Biochemist: What surface does this minibinder cover on its target, a bacterial four helix bundle protein?

Target: MQSFKDLTVWQKSFELVEKIYSCTSELPREEMFGVVGQLRRAAVSIPSNIAEGCARNNRKEYLQFIGIARGSAAEVETQLLIIQKVYDLDVEAELMLLNEVRRMLTTLNQKLRT

Starting binder: MISKEEVKEAFEQFMEFVKENSSLETQIEIFENFLEFFESRGLEEDEVFKEIAEDLKEAIKEAKEKLKKQ

The two are predicted to dock like this:
Amino acid sequence: MQSFKDLTVWQKSFELVEKIYSCTSELPREEMFGVVGQLRRAAVSIPSNIAEGCARNNRKEYLQFIGIARGSAAEVETQLLIIQKVYDLDVEAELMLLNEVRRMLTTLNQKLRT
Amino acid sequence: MISKEEVKEAFEQFMEFVKENSSLETQIEIFENFLEFFESRGLEEDEVFKEIAEDLKEAIKEAKEKLKKQ
Repeated sequence: MQSFKDLTVWQKSFELVEKIYSCTSELPREEMFGVVGQLRRAAVSIPSNIAEGCARNNRKEYLQFIGIARGSAAEVETQLLIIQKVYDLDVEAELMLLNEVRRMLTTLNQKLRT
Repeated sequence: MISKEEVKEAFEQFMEFVKENSSLETQIEIFENFLEFFESRGLEEDEVFKEIAEDLKEAIKEAKEKLKKQ
């Protein structure tokens, strides 16, 4: 049960990575070294921290890595809002998926604290 | 928690998804970012992440070779 839910959030975070790369592929090349690069690295860190937390097989460490993933998700939101405003880019699908991932990470974080 | 086999299988499915849905340039960028993350965290010390890193390197090599033929 717990493993299945962890797998679901991890798979959704992978989908988010692909969506972010896809929607930013149209932006000017110089942004790949700035805001877009930061956004893409933050997106990759979400599933990567979940996976690292799972590999530790330790509840306290798992909670720590889930917290890091949540911080990365907050960074992704900020950067998506920046590129939406600056480039008038439609990021609604990406924001919806991000919010789904954030809700699941928050639930998991609360569960691990009990 | 997710088992090591589930971690590897989910990553393999993700890599297939990326190959099916992304340009060769985007595949390289995604896979290089994951590889860079793993290397920066020393995750290759874990056998599962070592195997994933090797798969990422092979996929990057294949994508770069396909780009040369375009």

Structural biologist: A mostly helical face, with exposed aromatic side chains beside small residues and charged ones. Nothing here has been made or assayed; structures and outcomes alike are computed.

Biochemist: Each round builds on the best design so far, the reference. Do F38Y and R41N together favour binding?

Structural biologist: They are predicted to disfavour it. Binder R41 hydrogen-bonds to target N49 and forms a salt bridge with target E52, while binder F38 grazes target S48. Asparagine lacks that reach and charge, but the variant cannot be placed reliably, and either swap could be responsible.

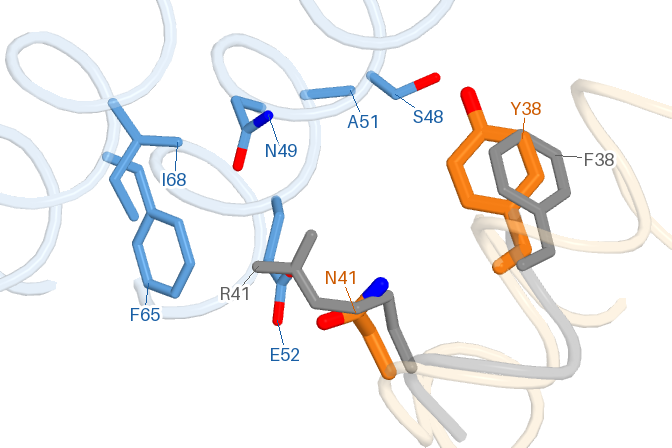
F38Y and R41N near target S48, N49 and E52, with old side chains gray, new ones orange and target residues blue. Each close-up shows one of several predicted models, with close polar atoms joined by dashes; the text follows the consensus of the predictions, so the two can differ.

Biochemist: Is V7I with N33D neutral?

Structural biologist: No, it is modelled as highly beneficial, and both swaps enter the reference. Binder I7 keeps target W10 and also reaches A55. Binder D33 retains the hydrogen bond to target Y21 and packs against it instead of V44. Either could supply the gain.

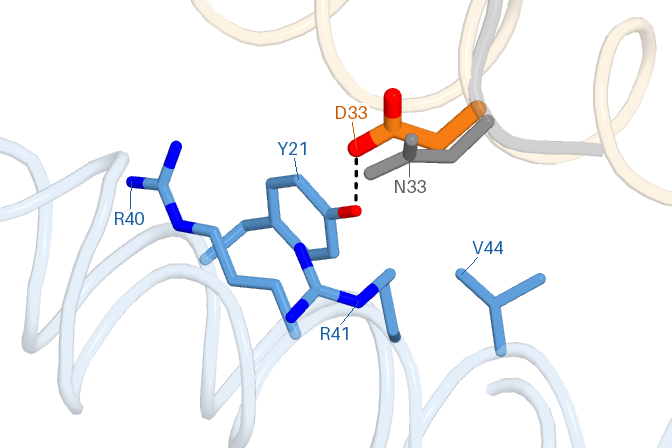
N33D among target Y21, R40, R41 and V44.

Biochemist: If the reference acquires F34Q, which way does binding move?

Structural biologist: Far downward, by prediction. The binder's ring nestles among target F14, V17, V44 and P47. Polar glutamine probably suits that greasy patch poorly, and no convincing complex emerges.

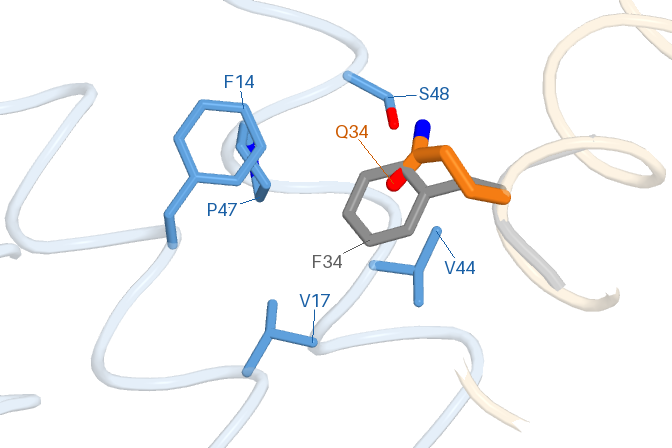
F34Q, laid onto the earlier pose, beside target F14, V17, V44 and P47.

Biochemist: Does S22R with E39K help or hurt?

Structural biologist: It hurts predicted binding badly. Binder position 22 trades a hydrogen bond to target E18 for a salt bridge, and position 39 has no lasting contact either way. Binder D33 loses its packing against target Y21, but the contacts hardly explain so large a drop.

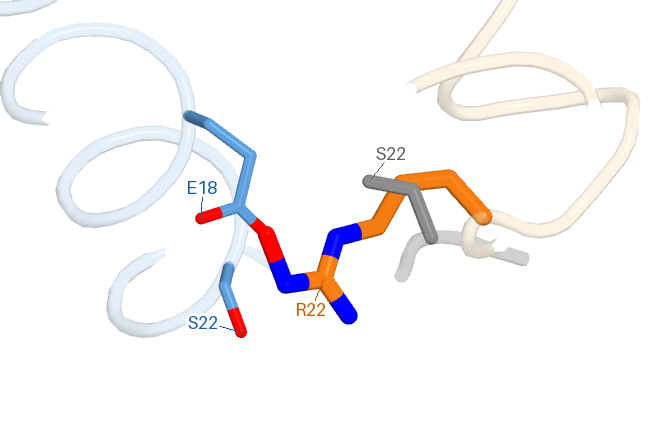
S22R near the target's E18 and S22.

Biochemist: Does F37Q favour or disfavour binding?

Structural biologist: It strongly favours computed binding and joins the reference. Phenylalanine merely rests on target S45 and S48. Glutamine hydrogen-bonds to both and to the backbone of target R41, and also packs against target V44. These serines apparently prefer a polar partner.

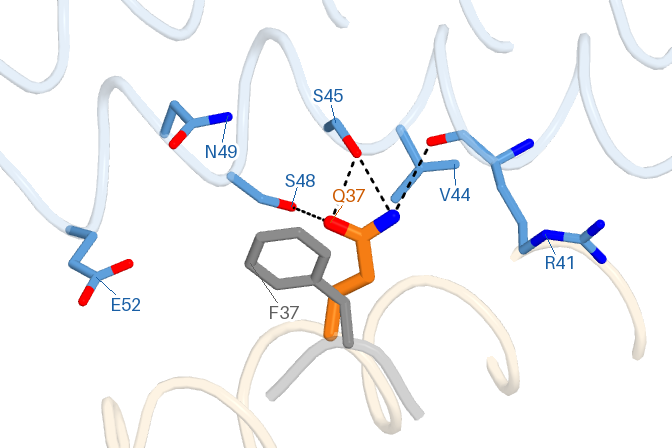
F37Q facing target R41, V44, S45 and S48.

Biochemist: Is Q37T a neutral swap?

Structural biologist: No, it is predicted to be very detrimental. Threonine keeps only the packing against target V44. Though polar, it seems too short to make glutamine's hydrogen bonds.

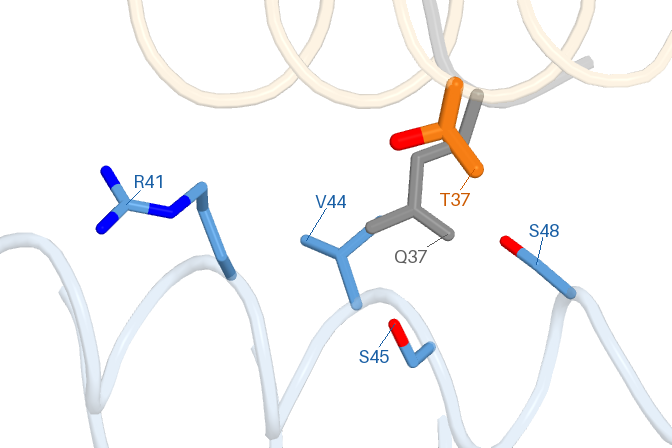
Q37T beside target R41, V44, S45 and S48.

Biochemist: Where would I2L plus Q37V take binding?

Structural biologist: Steeply downward in the model. Binder L2 keeps isoleucine's partners, while V37, like threonine, touches only target V44. The missing hydrogen bonds are the likelier cause, though this round alone cannot separate the swaps.

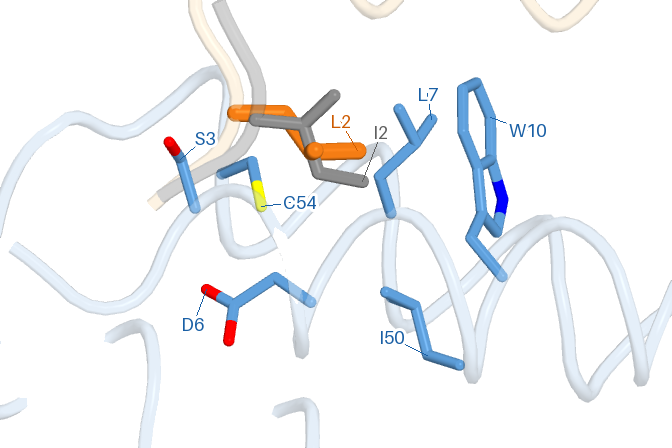
I2L among target D6, L7, W10 and C54.

Biochemist: Does I7Q help or hurt?

Structural biologist: It is expected to hurt greatly. Glutamine still meets target W10, but binder A10 loses target Q11, and binder L43 loses target A51. An amide may be a poorer neighbour for tryptophan than a hydrocarbon.

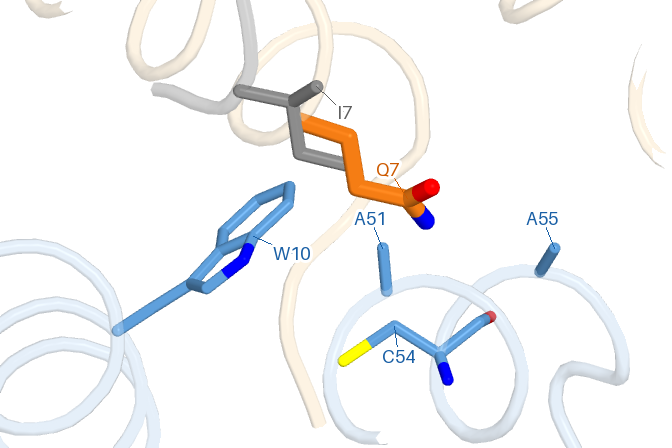
I7Q near target W10, C54 and A55.

Biochemist: Is F11Y favourable or unfavourable?

Structural biologist: Very unfavourable, as computed. Tyrosine keeps target F14 and adds W10 and A51, but binder M1 and E6 lose hydrogen bonds to target D6 and S3. Accommodating the hydroxyl may shift the binder's N-terminal end.

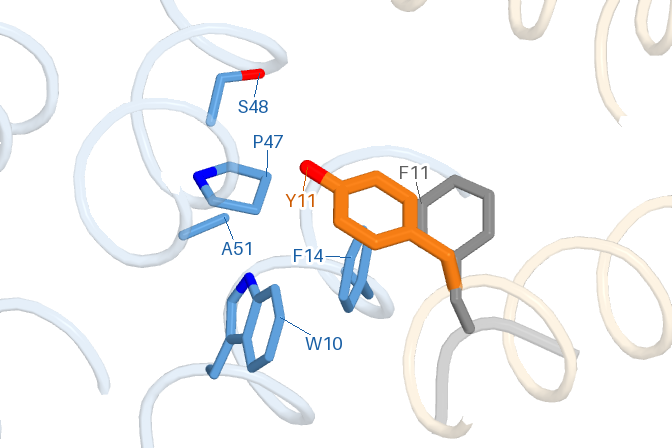
F11Y beside target W10, F14 and A51.

Biochemist: Is R41Q neutral for binding?

Structural biologist: No, the predicted loss is large. Glutamine hydrogen-bonds to target E52 and the backbone of target S48, but gives up arginine's salt bridge to E52 and its bond to target N49. Charge and length probably both matter.

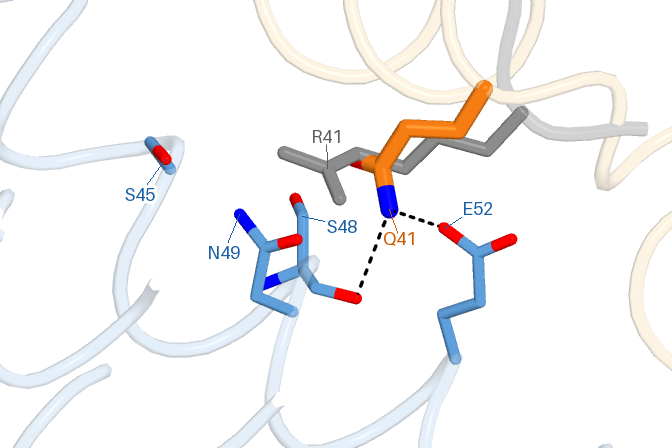
R41Q facing target S48, N49 and E52.

Biochemist: Suppose the reference takes on M1R. Which direction then?

Structural biologist: Downward, the model suggests. Methionine lies against target C54, N57 and Y62, whereas arginine only brushes target Q2. Binder I2 also leaves target D6, W10 and C54, so methionine seems to hold the terminus in place.

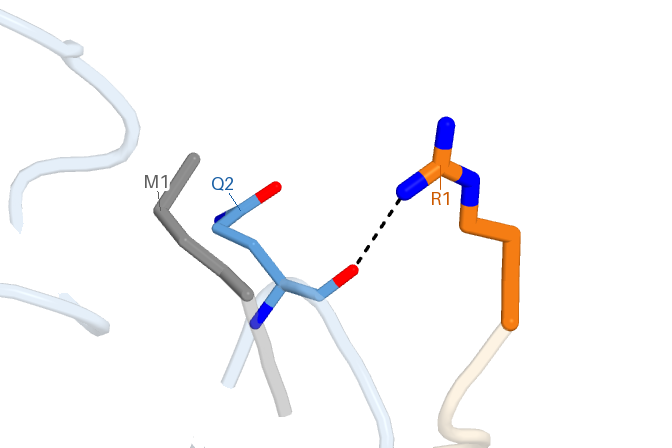
M1R near target Q2, with the old binder laid onto the new pose.

Biochemist: Does T26E help or hurt?

Structural biologist: It hurts modelled binding severely. Threonine only skims target Y21 and S25, yet the variant has no dependable placement. Those light contacts don't explain it; perhaps a negative charge is unwelcome here.

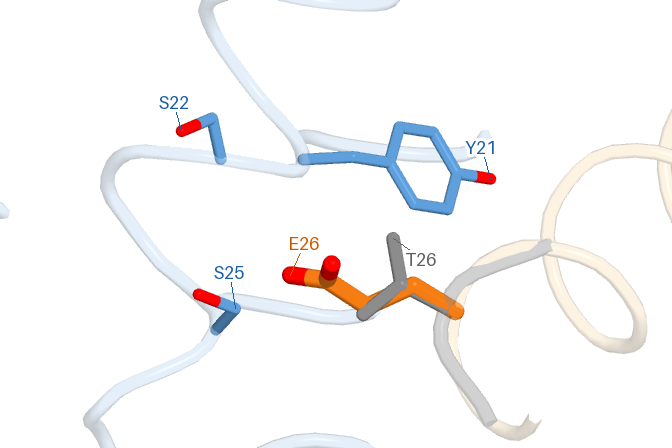
T26E, laid onto the earlier pose, near target Y21 and S25.

Biochemist: Do D33P and F49M favour binding?

Structural biologist: They heavily disfavour it in the prediction. Binder D33 normally hydrogen-bonds to target Y21, and binder F49 covers target W10, A51 and A55. The variant's arrangement is uncertain. Proline could disrupt the binder's second helix, but losing the ring may matter too.

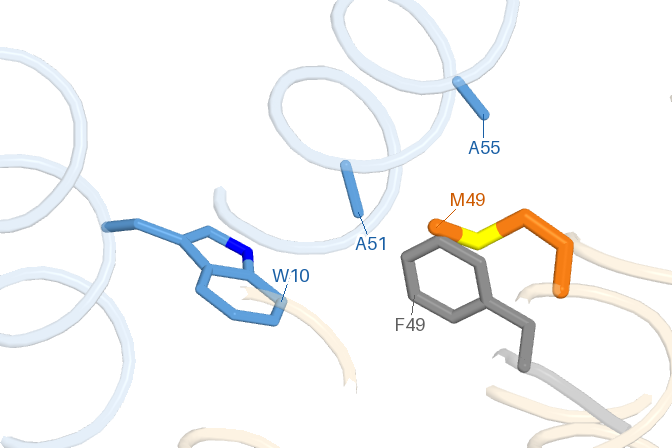
F49M beside target W10, A51 and A55.

Biochemist: Is I7M with N21K neutral?

Structural biologist: No, it is predicted to be beneficial, and this becomes the reference. Binder M7 keeps target W10 and adds C54. Binder K21 reaches target E18, where asparagine had no stable contact. Longer nonpolar reach and complementary charge are both plausible contributors.

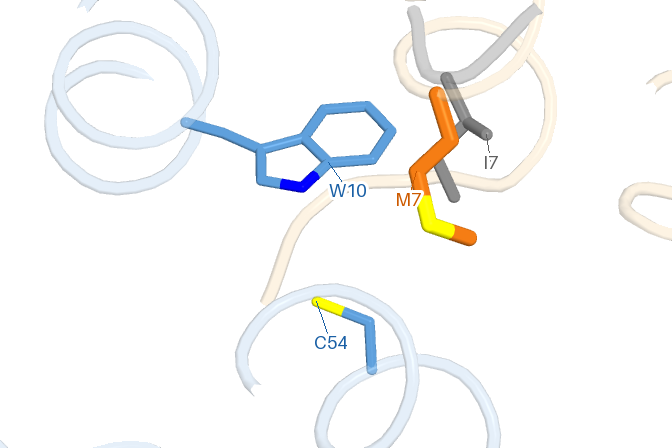
I7M against target W10 and C54.

Biochemist: Which way would F17Y with T26I move binding?

Structural biologist: Probably nowhere; the prediction stays about flat, so the reference stands. Binder Y17 adds a hydrogen bond to the existing packing on target E18, and binder I26 settles against target S25. Extra contacts need not bring a net gain.

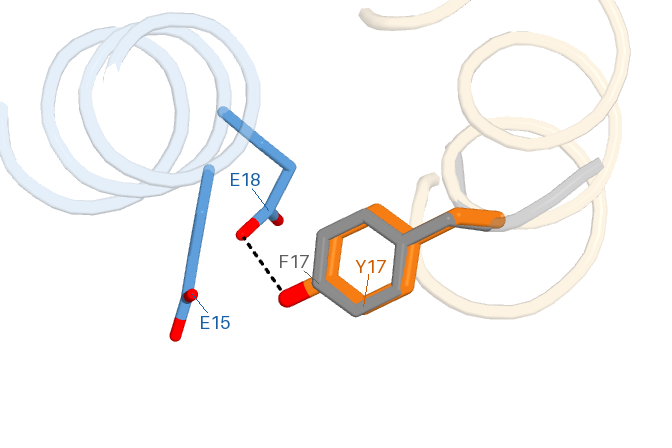
F17Y near target E15 and E18.

Biochemist: Does I2L with E54D help or hurt?

Structural biologist: Neither, as modelled, and they aren't kept. Leucine contacts target D6, L7, W10 and C54 just as isoleucine does, and neither acid at binder position 54 steadily engages the target.

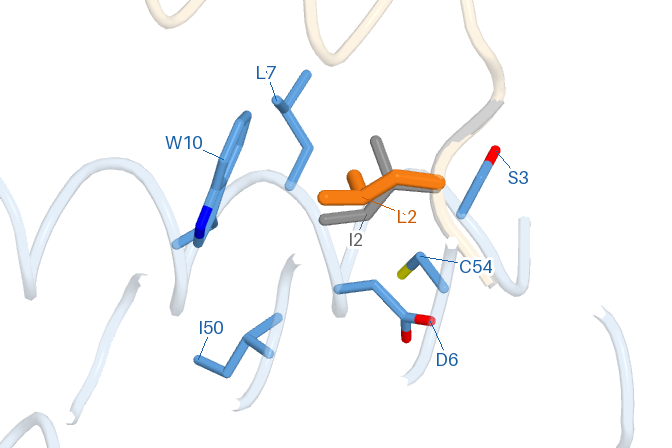
I2L beside target D6, L7, W10 and C54.

Biochemist: Do A10D and F38W favour or disfavour binding?

Structural biologist: They sharply disfavour predicted binding. Binder D10 adds a hydrogen bond to target Q11, and binder W38 adds one to target S48 while reaching target W10. But hydrogen bonds to target S3, D6 and S45 disappear, suggesting that added bulk displaces other contacts.

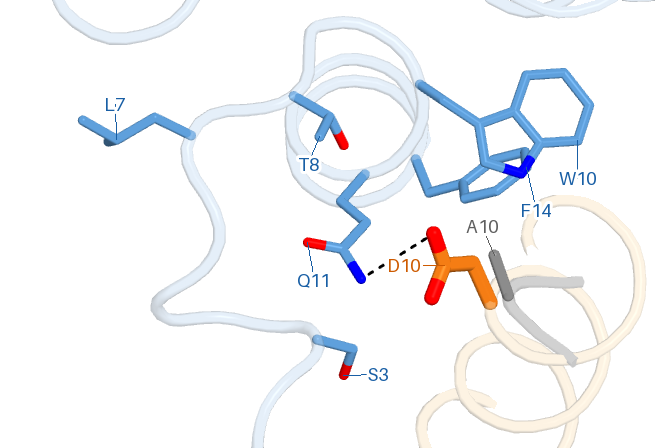
A10D near target L7, W10 and Q11.

Biochemist: Is I2L with S40E neutral?

Structural biologist: Yes, roughly neutral in the model, so the reference is unchanged. Leucine again keeps the same partners, and binder position 40 stays out of steady contact. Some packing against target L7, Q11 and S48 lapses at no evident cost.

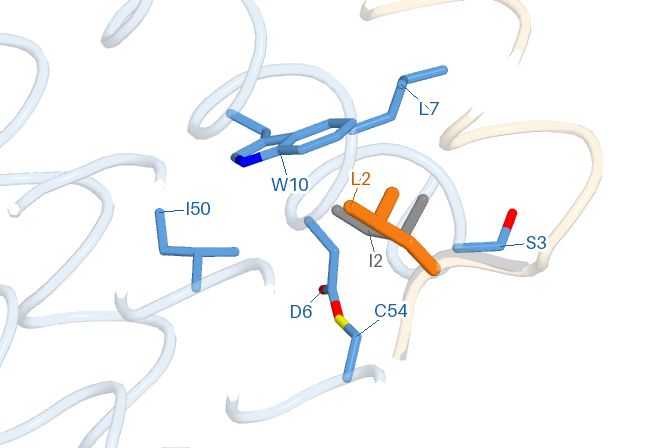
I2L with target S3, D6, L7, W10 and C54.

Biochemist: Which design comes out best overall?

Structural biologist: The one carrying V7M, N21K, N33D and F37Q, predicted to bind far better than the start, with a confidently modelled interface.

Its sequence: MISKEEMKEAFEQFMEFVKEKSSLETQIEIFEDFLEQFESRGLEEDEVFKEIAEDLKEAIKEAKEKLKKQ

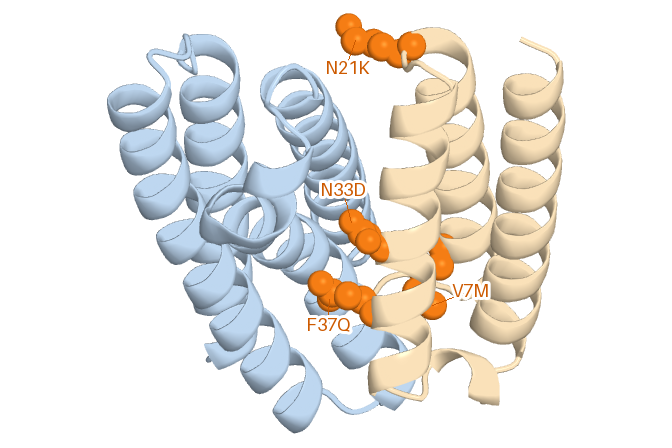
The final complex, with the target pale blue, the binder pale orange and side chains that differ from the start as orange spheres.

Biochemist: So what does this target want from a binder?

Structural biologist: The predictions favour nonpolar side chains over its aromatic patches: binder M1 by target Y62, isoleucine or leucine at binder position 2 and methionine or isoleucine at 7 against target W10, and binder F11 and F34 against target F14. Elsewhere they favour polar groups with suitable reach, above all binder Q37 across target S45 and S48, and binder R41 opposite target E52. Binder D33 by target Y21 and binder K21 by target E18 also fit, though each arrives with another swap.

They argue against polar replacements at binder positions 1, 7, 11 and 34, shorter side chains at 37 and 41, and glutamate at 26. With less certainty, since the swaps come in pairs, they also discourage proline at 33 and extra bulk at 10 and 38.